The target is a DUF2023 domain-containing protein from Aminomonas paucivorans, and the sequence used may be just one domain of it. The site is a largely helical surface, bordered by loops, where a 65-residue minibinder rests mainly through two helices.

Target: MQVFLHHVYEYLKGVRQLILHTTLTEHLCEMEARLRKEEIAYVAYPLGCSRVNLFFGNPLCVEVVRRIAKPNLTEWTEEEDFILGILLGYDKLQQCRRFLDFRERSRERLVG

Starting binder: SPESVFLFFRIREELLEIILSQYEISKKELEKEGGSEEDFKAAEEYLKFQLEHVDEIAEMILDIL

A model of the two together, with the target as the first chain:
């Protein structure tokens, strides 16, 4: 709960535009209630038996996640994963390495 | 279609804001943590790549939406 509230604060301050928070399913209702109170867009997907992936933040970013959202996250394409990494703003060094690897394997999809 | 063109430019603008904001945050974090010259170069190359391909990335997002 404390980590979730910190992520909500980061979004409200504009530090991040899309947040992915992995949590126990039993905590989801409380988190959803808080996001609705703050009028923050969100979507949640099961992760195994007892956990969920909760995406929240900028409405455009959340809509992209909803549209990609195959119920099974293992079905996401490399392109969808790449877009998600950009929107989440994760680990810049890892994103640079993923970009270089992706570029080597599939140049035509990014260069056009 | 005119609606697709407007949506594309909305996506492009939001994408630019995300890219530039995240680059500035990464620079500040690297400065605070004492990042290496390699770290700063990697952040710059990633920014250059994202900006160079922003239209292509926006098109990919539009196709999803």
């Amino acid at each position: 709960m404390q980590v979730f509230l910190h992520h909500v604060y980061e979004y409200l301050k504009g530090v991040r535009q899309l947040i992915l928070h992995t949590t126990l399913t039993e905590h989801l209702c409380e988190m959803e209630a808080r996001l609705r109170k703050e009028e923050i867009a969100y979507v949640a997907y099961p992760l195994g038996c007892s956990r969920v992936n909760l995406f929240f933040g900028n409405p455009l970013c959340v809509e992209v996640v909803r549209r990609i959202a195959k119920p099974n996250l293992t079905e996401w394409t490399e392109e969808e994963d790449f877009i998600l990494g950009i929107l989440l703003g994760y680990d810049k060094l890892q994103q640079c390495r993923r970009f270089l690897d992706f570029r080597e394997r599939s140049r035509e999809r990014l260069v056009g | 279609s005119p609606e697709s063109v407007f949506l594309f430019f909305r996506i492009r603008e939001e994408l630019l804001e995300i890219i530039l904001s995240q680059y500035e945050i990464s620079k500040k974090e690297l400065e605070k943590e004492g990042g290496s010259e390699e770290d700063f170069k990697a952040a710059e190359e990633y920014l250059k790549f994202q900006l160079e391909h922003v239209d292509e990335i926006a098109e990919m997002i539009l196709d999803i939406l």

The target's side of the site includes nonpolar residues such as Leu60, Phe82, Ile86, Leu93 and Phe99, alongside polar ones such as Asn58, Arg67 and Arg103. Each round is compared with the parent sequence, meaning the best design so far. All structures and binding effects here are computed, and none has been measured.

## Round 1: H53S

The predicted affinity of the H53S variant falls behind that of the parent sequence. His53, in the binder's second helix, has no steady contact with the target, yet with serine there the complex cannot be modelled reliably. The contacts do not explain this loss.

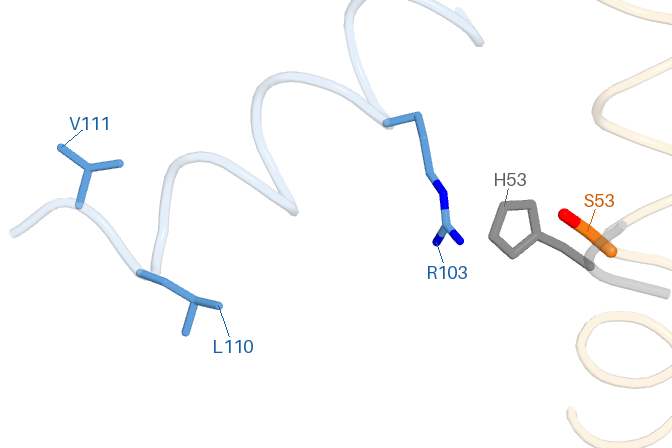
H53S near the target's Arg103, Leu110 and Val111, with the old side chain gray, the new one orange and target residues blue. Here and below, any dashes link polar atoms that lie close in one sampled model; some don't hold up in repeat predictions, and the text doesn't count them.

## Round 2: F49A

Swapping in F49A is expected to weaken binding. Phe49, also in the second helix, lies against the target's Phe82 and Phe99. Alanine cuts the side chain to a methyl group, and the variant has no dependable placement. The ring probably supplies nonpolar surface that these aromatic partners need.

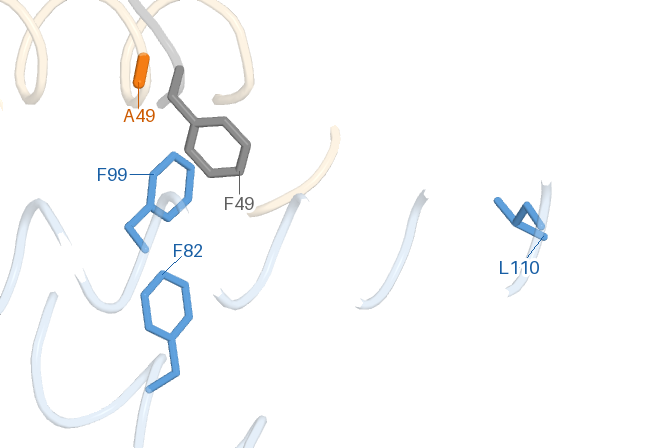
F49A with the target's Phe82, Phe99 and Leu110.

## Round 3: I18Q and D39Q

For I18Q with D39Q, the predicted verdict is a loss. Ile18, in the binder's first helix, touches the target's Gln17 and Leu87, while Asp39 in the second has no steady partner. The variant's binding position is uncertain. Putting a polar amide against leucine may be costly, but the two substitutions cannot be separated here.

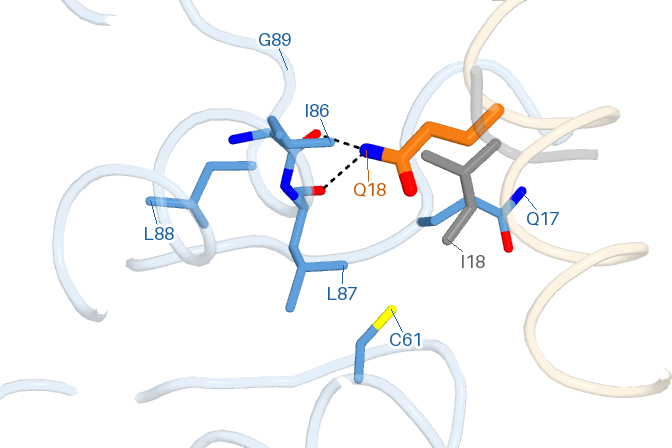
I18Q with the target's Gln17, Cys61, Ile86, Leu87, Leu88 and Gly89.

## Round 4: E14W

The E14W variant trails the parent sequence in computed affinity. Glu14, in the first helix, hydrogen bonds to the target's Asn58 and rests against Leu60. With tryptophan, no convincing complex emerges. Its large, rigid ring system may be too much for the space.

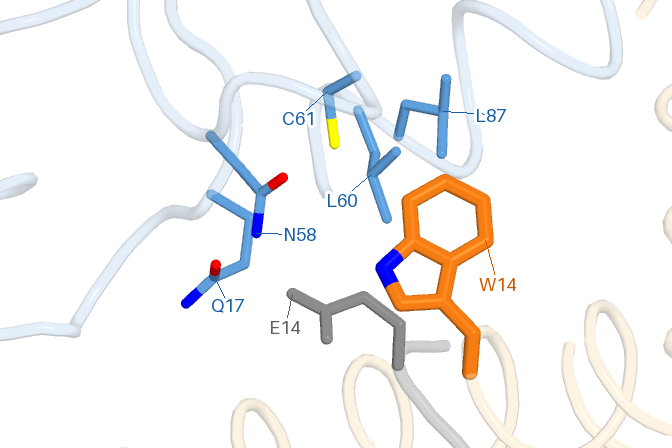
E14W with the target's Gln17, Asn58, Leu60, Cys61 and Leu87.

## Round 5: F49V

Introducing F49V is predicted to leave a weaker binder. Valine replaces the ring that meets the target's Phe82 and Phe99, and the placement again becomes unreliable. Taken with the alanine result, this suggests that being hydrophobic is not enough: the side chain also needs reach or a flat aromatic face.

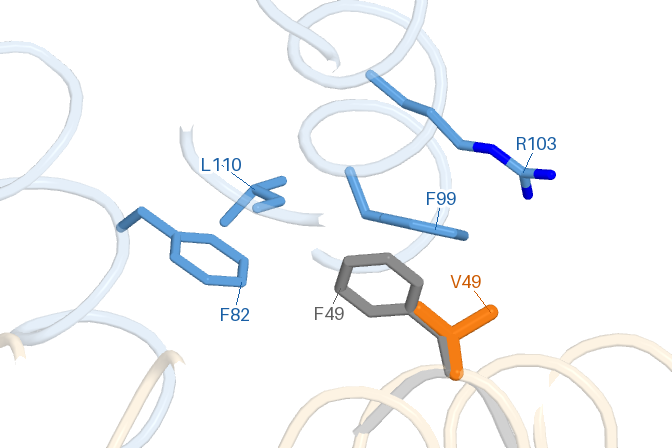
F49V, laid onto the earlier design's pose, with the target's Phe82, Phe99, Arg103 and Leu110.

## Round 6: L65G

For L65G, the computed result is a loss. Leu65, the binder's last residue, sits against the target's Glu63 and Val64, and its backbone hydrogen bonds to Arg67. The glycine variant has no well-defined binding position. Glycine keeps the backbone groups but removes the side chain and adds flexibility, which may loosen this end.

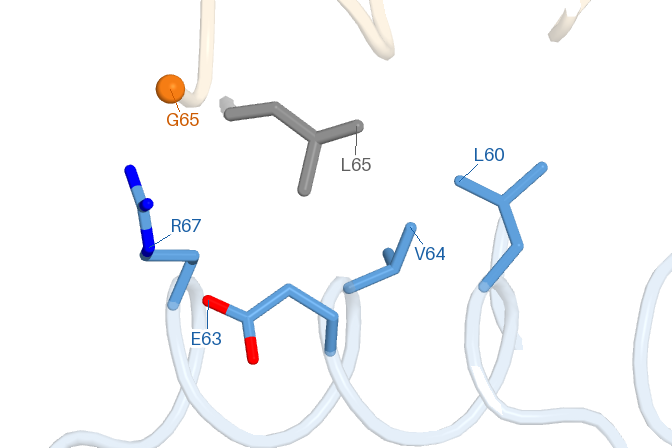
L65G, laid onto the earlier design's pose, with the target's Leu60, Glu63, Val64 and Arg67.

## Round 7: I25F

The modelled affinity of I25F is about level with that of the parent sequence. Ile25, in the first helix, touches the target's Val15, and phenylalanine does the same. The larger ring seems to be tolerated without finding a new partner, so isoleucine stays.

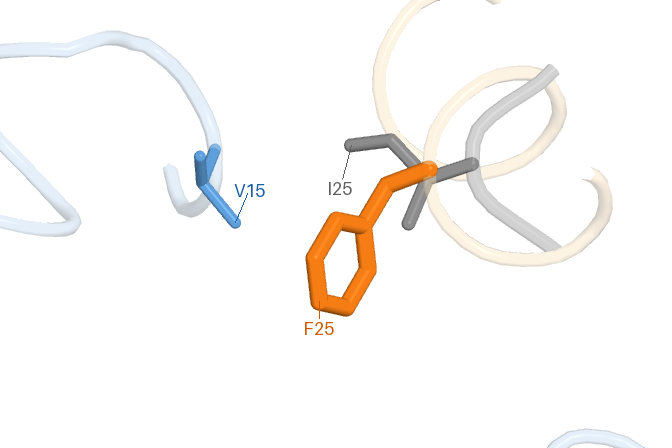
I25F beside the target's Val15.

## Round 8: E14D

With E14D, the binder is expected to hold the target about equally well. The shorter aspartate stays against the target's Leu60 but loses the hydrogen bond to Asn58. Elsewhere, the binder's Glu29 forms a salt bridge with Lys92 and its Asp39 meets Leu93. Either these compensate or the hydrogen bond contributes little. The parent sequence is unchanged.

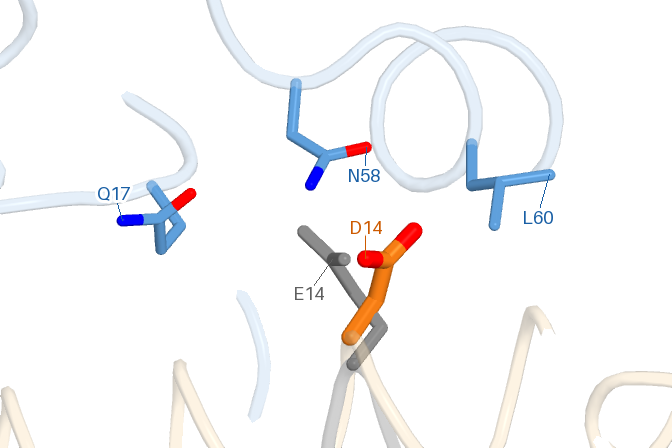
E14D with the target's Gln17, Asn58 and Leu60.

## Round 9: I18T

The prediction for I18T is a loss. Threonine is branched like isoleucine, but smaller and carrying a hydroxyl, and the variant cannot be placed with confidence. This time position 18 changes alone. Both polar replacements tried there fit the idea that the patch by the target's Gln17 and Leu87 prefers a substantial nonpolar side chain.

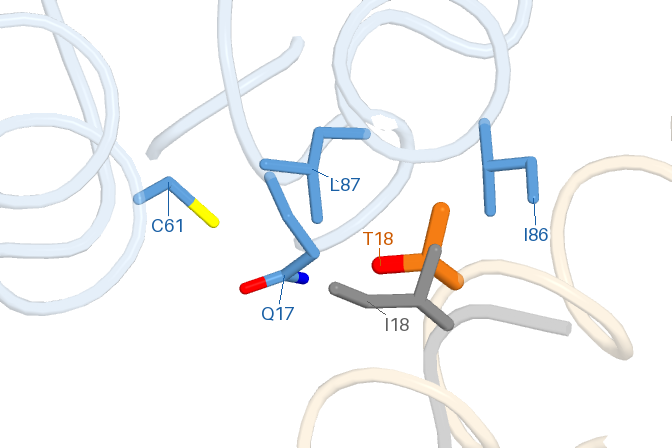
I18T with the target's Gln17, Cys61, Ile86 and Leu87.

## Round 10: R10Q and Q22N

The variant carrying R10Q and Q22N comes out ahead in predicted affinity and becomes the parent sequence. Both positions are in the first helix. Position 10 has no steady target contact before or after. Gln22 hydrogen bonds to the backbone of the target's Val15, whereas the shorter Asn22 bonds to the backbone of Ile86, and each touches Gly89.

The binder's Ser21 now takes up a hydrogen bond to the Val15 backbone. Satisfying the target's backbone at both places could explain the gain, though neither substitution is tested alone.

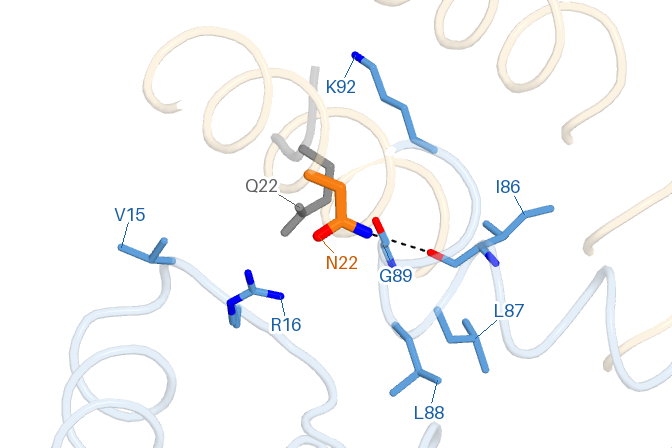
Q22N with the target's Val15, Arg16, Ile86, Leu87, Leu88, Gly89 and Lys92.

## Round 11: E14V

Swapping in E14V is predicted to strengthen binding, and it is carried forward. Valine touches the target's Asn58, giving up glutamate's hydrogen bond and its contact with Leu60. The binder's Ile18 gains Ile86 as a partner, while its Asn22 leaves Gly89 and its Glu29 loses a salt bridge to Arg16.

A compact, uncharged side chain may let the first helix settle more favorably. That would fit aspartate making little difference and bulky tryptophan doing harm.

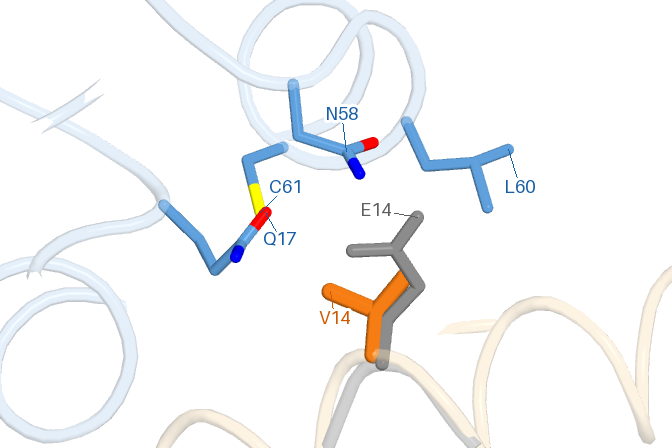
E14V, with the old binder laid onto the new pose, beside the target's Gln17, Asn58, Leu60 and Cys61.

## Round 12: V14A and F49Q

For V14A with F49Q, the computed verdict is a large loss. In the parent sequence, Val14 touches the target's Asn58 and Phe49 touches Phe99, but the variant yields no trustworthy complex. Removing the ring is a plausible cause, given the earlier results at position 49, although trimming valine may also contribute.

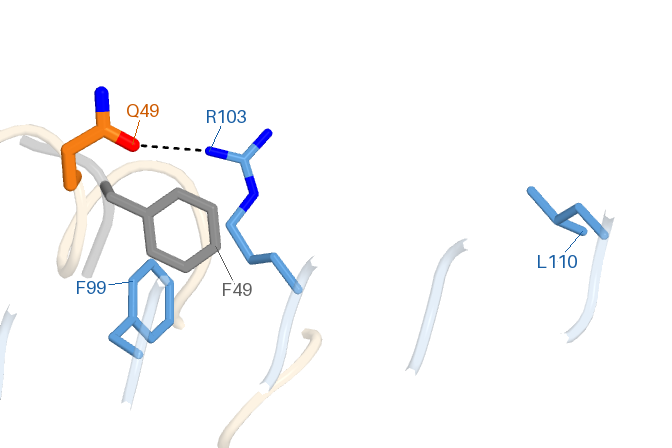
F49Q with the target's Phe99, Arg103 and Leu110.

## Round 13: I11F and F49Y

The predicted affinity with I11F and F49Y is lower than that of the parent sequence. In the first helix, Ile11 only grazes the target's Leu60, and phenylalanine makes fuller contact. Tyr49 keeps the contact with Phe99. The binder's Tyr46 gains a hydrogen bond to Gln95 and its Gln50 meets Ile86, while its Val14 loses Asn58.

Added contacts evidently do not guarantee improvement. These do not explain the loss, and either substitution could be responsible.

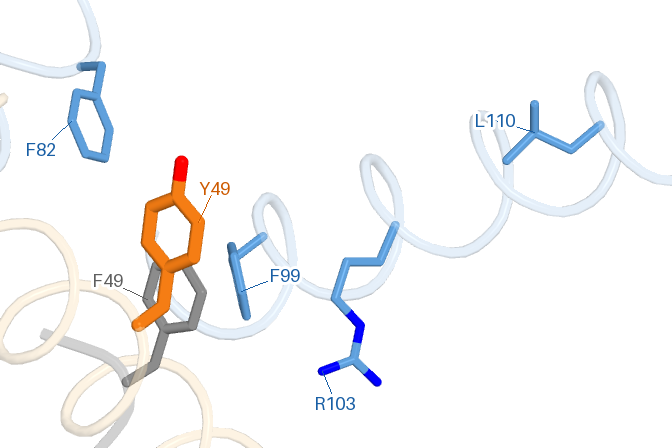
F49Y with the target's Phe82, Phe99, Arg103 and Leu110.

## Round 14: E56K

Introducing E56K should leave predicted binding about the same. Glu56, in the second helix, has no steady target contact, and lysine merely brushes the target's Leu110. Reversing the charge seems to matter little at this peripheral position, and the substitution is not kept.

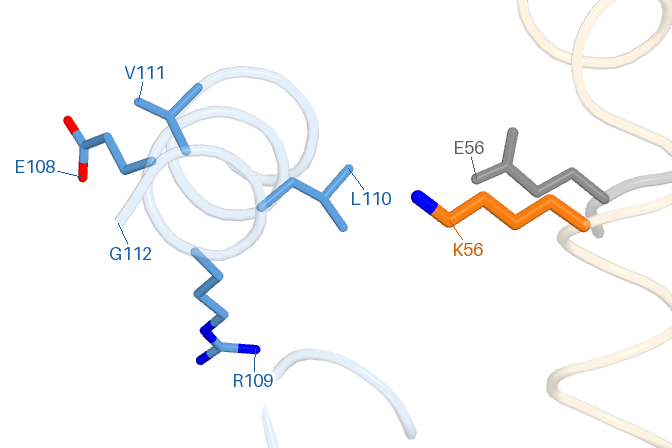
E56K with the target's Glu108, Arg109, Leu110, Val111 and Gly112.

## Round 15: S26L

The computed result for S26L is a gain, and it joins the parent sequence. Ser26, in the first helix, touches the target's Lys92. Leucine keeps that contact and extends to Leu93, probably covering nonpolar surface that serine is too small and polar to use.

The binder's second helix gains contacts too: Asp39 with the target's Leu93, Ala42 with Cys96 and Glu45 with Leu100. The benefit may therefore include a closer fit along that target helix.

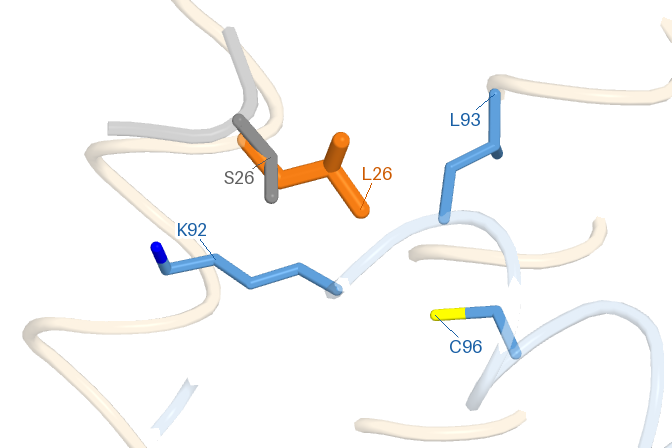
S26L with the target's Lys92, Leu93 and Cys96.

## Round 16: A42K

The A42K variant falls behind the parent sequence in modelled affinity. Ala42 nestles against the target's Cys96 and Leu100, while lysine retains only Leu100. The binder's Glu45 also loses Leu100, and its Tyr46 loses Phe82. A long, charged side chain probably keeps the helices from approaching as closely as alanine allows.

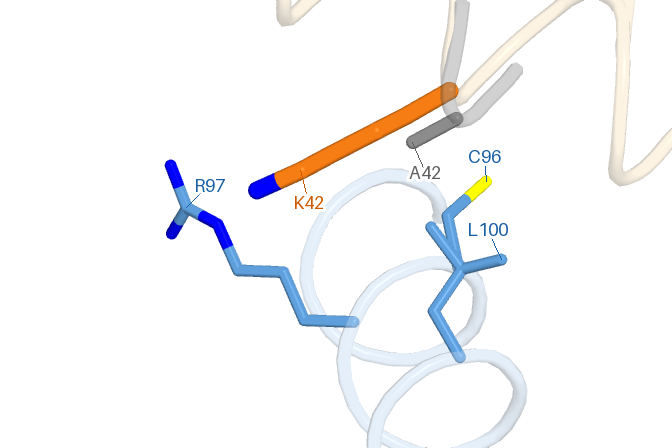
A42K with the target's Cys96, Arg97 and Leu100.

## Round 17: E45R

Swapping in E45R is expected to weaken binding. Glu45 lies against the target's Leu100 and forms a salt bridge with Arg103. Arginine keeps the Leu100 contact but loses the bridge, and the binder's Phe49 loses touch with Phe82. Replacing an opposite charge with a like one is the likely cost.

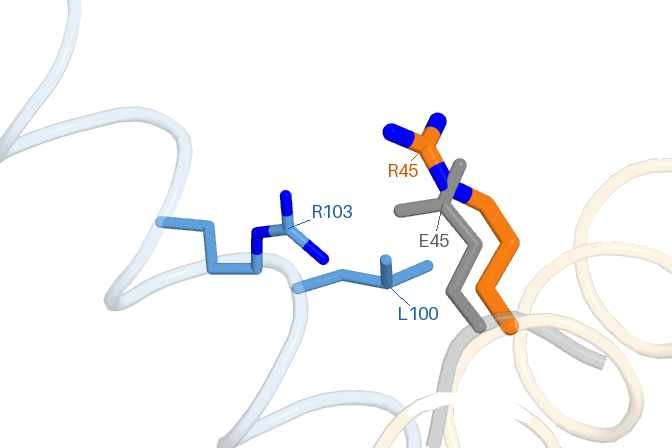
E45R with the target's Leu100 and Arg103.

## What the predictions favor

The best design overall comes from round 15 and carries R10Q, E14V, Q22N and S26L. It is predicted to bind far better than the starting binder, with a confidently modelled interface.

Final binder: SPESVFLFFQIREVLLEIILSNYEILKKELEKEGGSEEDFKAAEEYLKFQLEHVDEIAEMILDIL

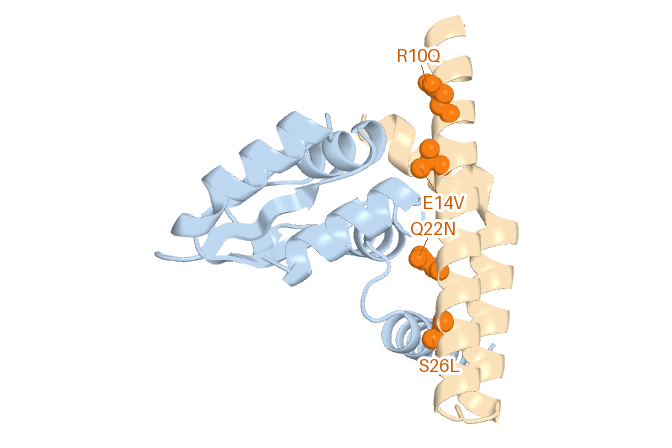
The final complex, with the target pale blue, the binder pale orange and side chains that differ from the start as orange spheres.

On the binder's first helix, the predictions favor nonpolar Ile18 against the target's Gln17, Ile86 and Leu87, and Leu26 against Lys92 and Leu93. Small polar side chains at 21 and 22 hydrogen bond to the target's backbone, although Asn22 is tested only together with Gln10. Valine is the best option tried at 14, despite having no steady contact in the final model.

The second helix calls for a small residue at 42, an acidic one at 45 facing the target's Arg103, and phenylalanine at 49 against Phe82 and Phe99. At the chain's end, Leu65 is favored over glycine beside the target's Val64. The binder's Tyr46, Ile57, Met60, Ile61 and Ile64 supply much of the remaining packing, and its Asp39 pairs with Arg97, but their individual contributions are untested.

The predictions argue against tryptophan at 14, polar residues at 18, lysine at 42, arginine at 45, small side chains at 49 and serine at 53. Overall, they favor nonpolar side chains sized to the available space, with polar groups placed where the target offers a matching partner.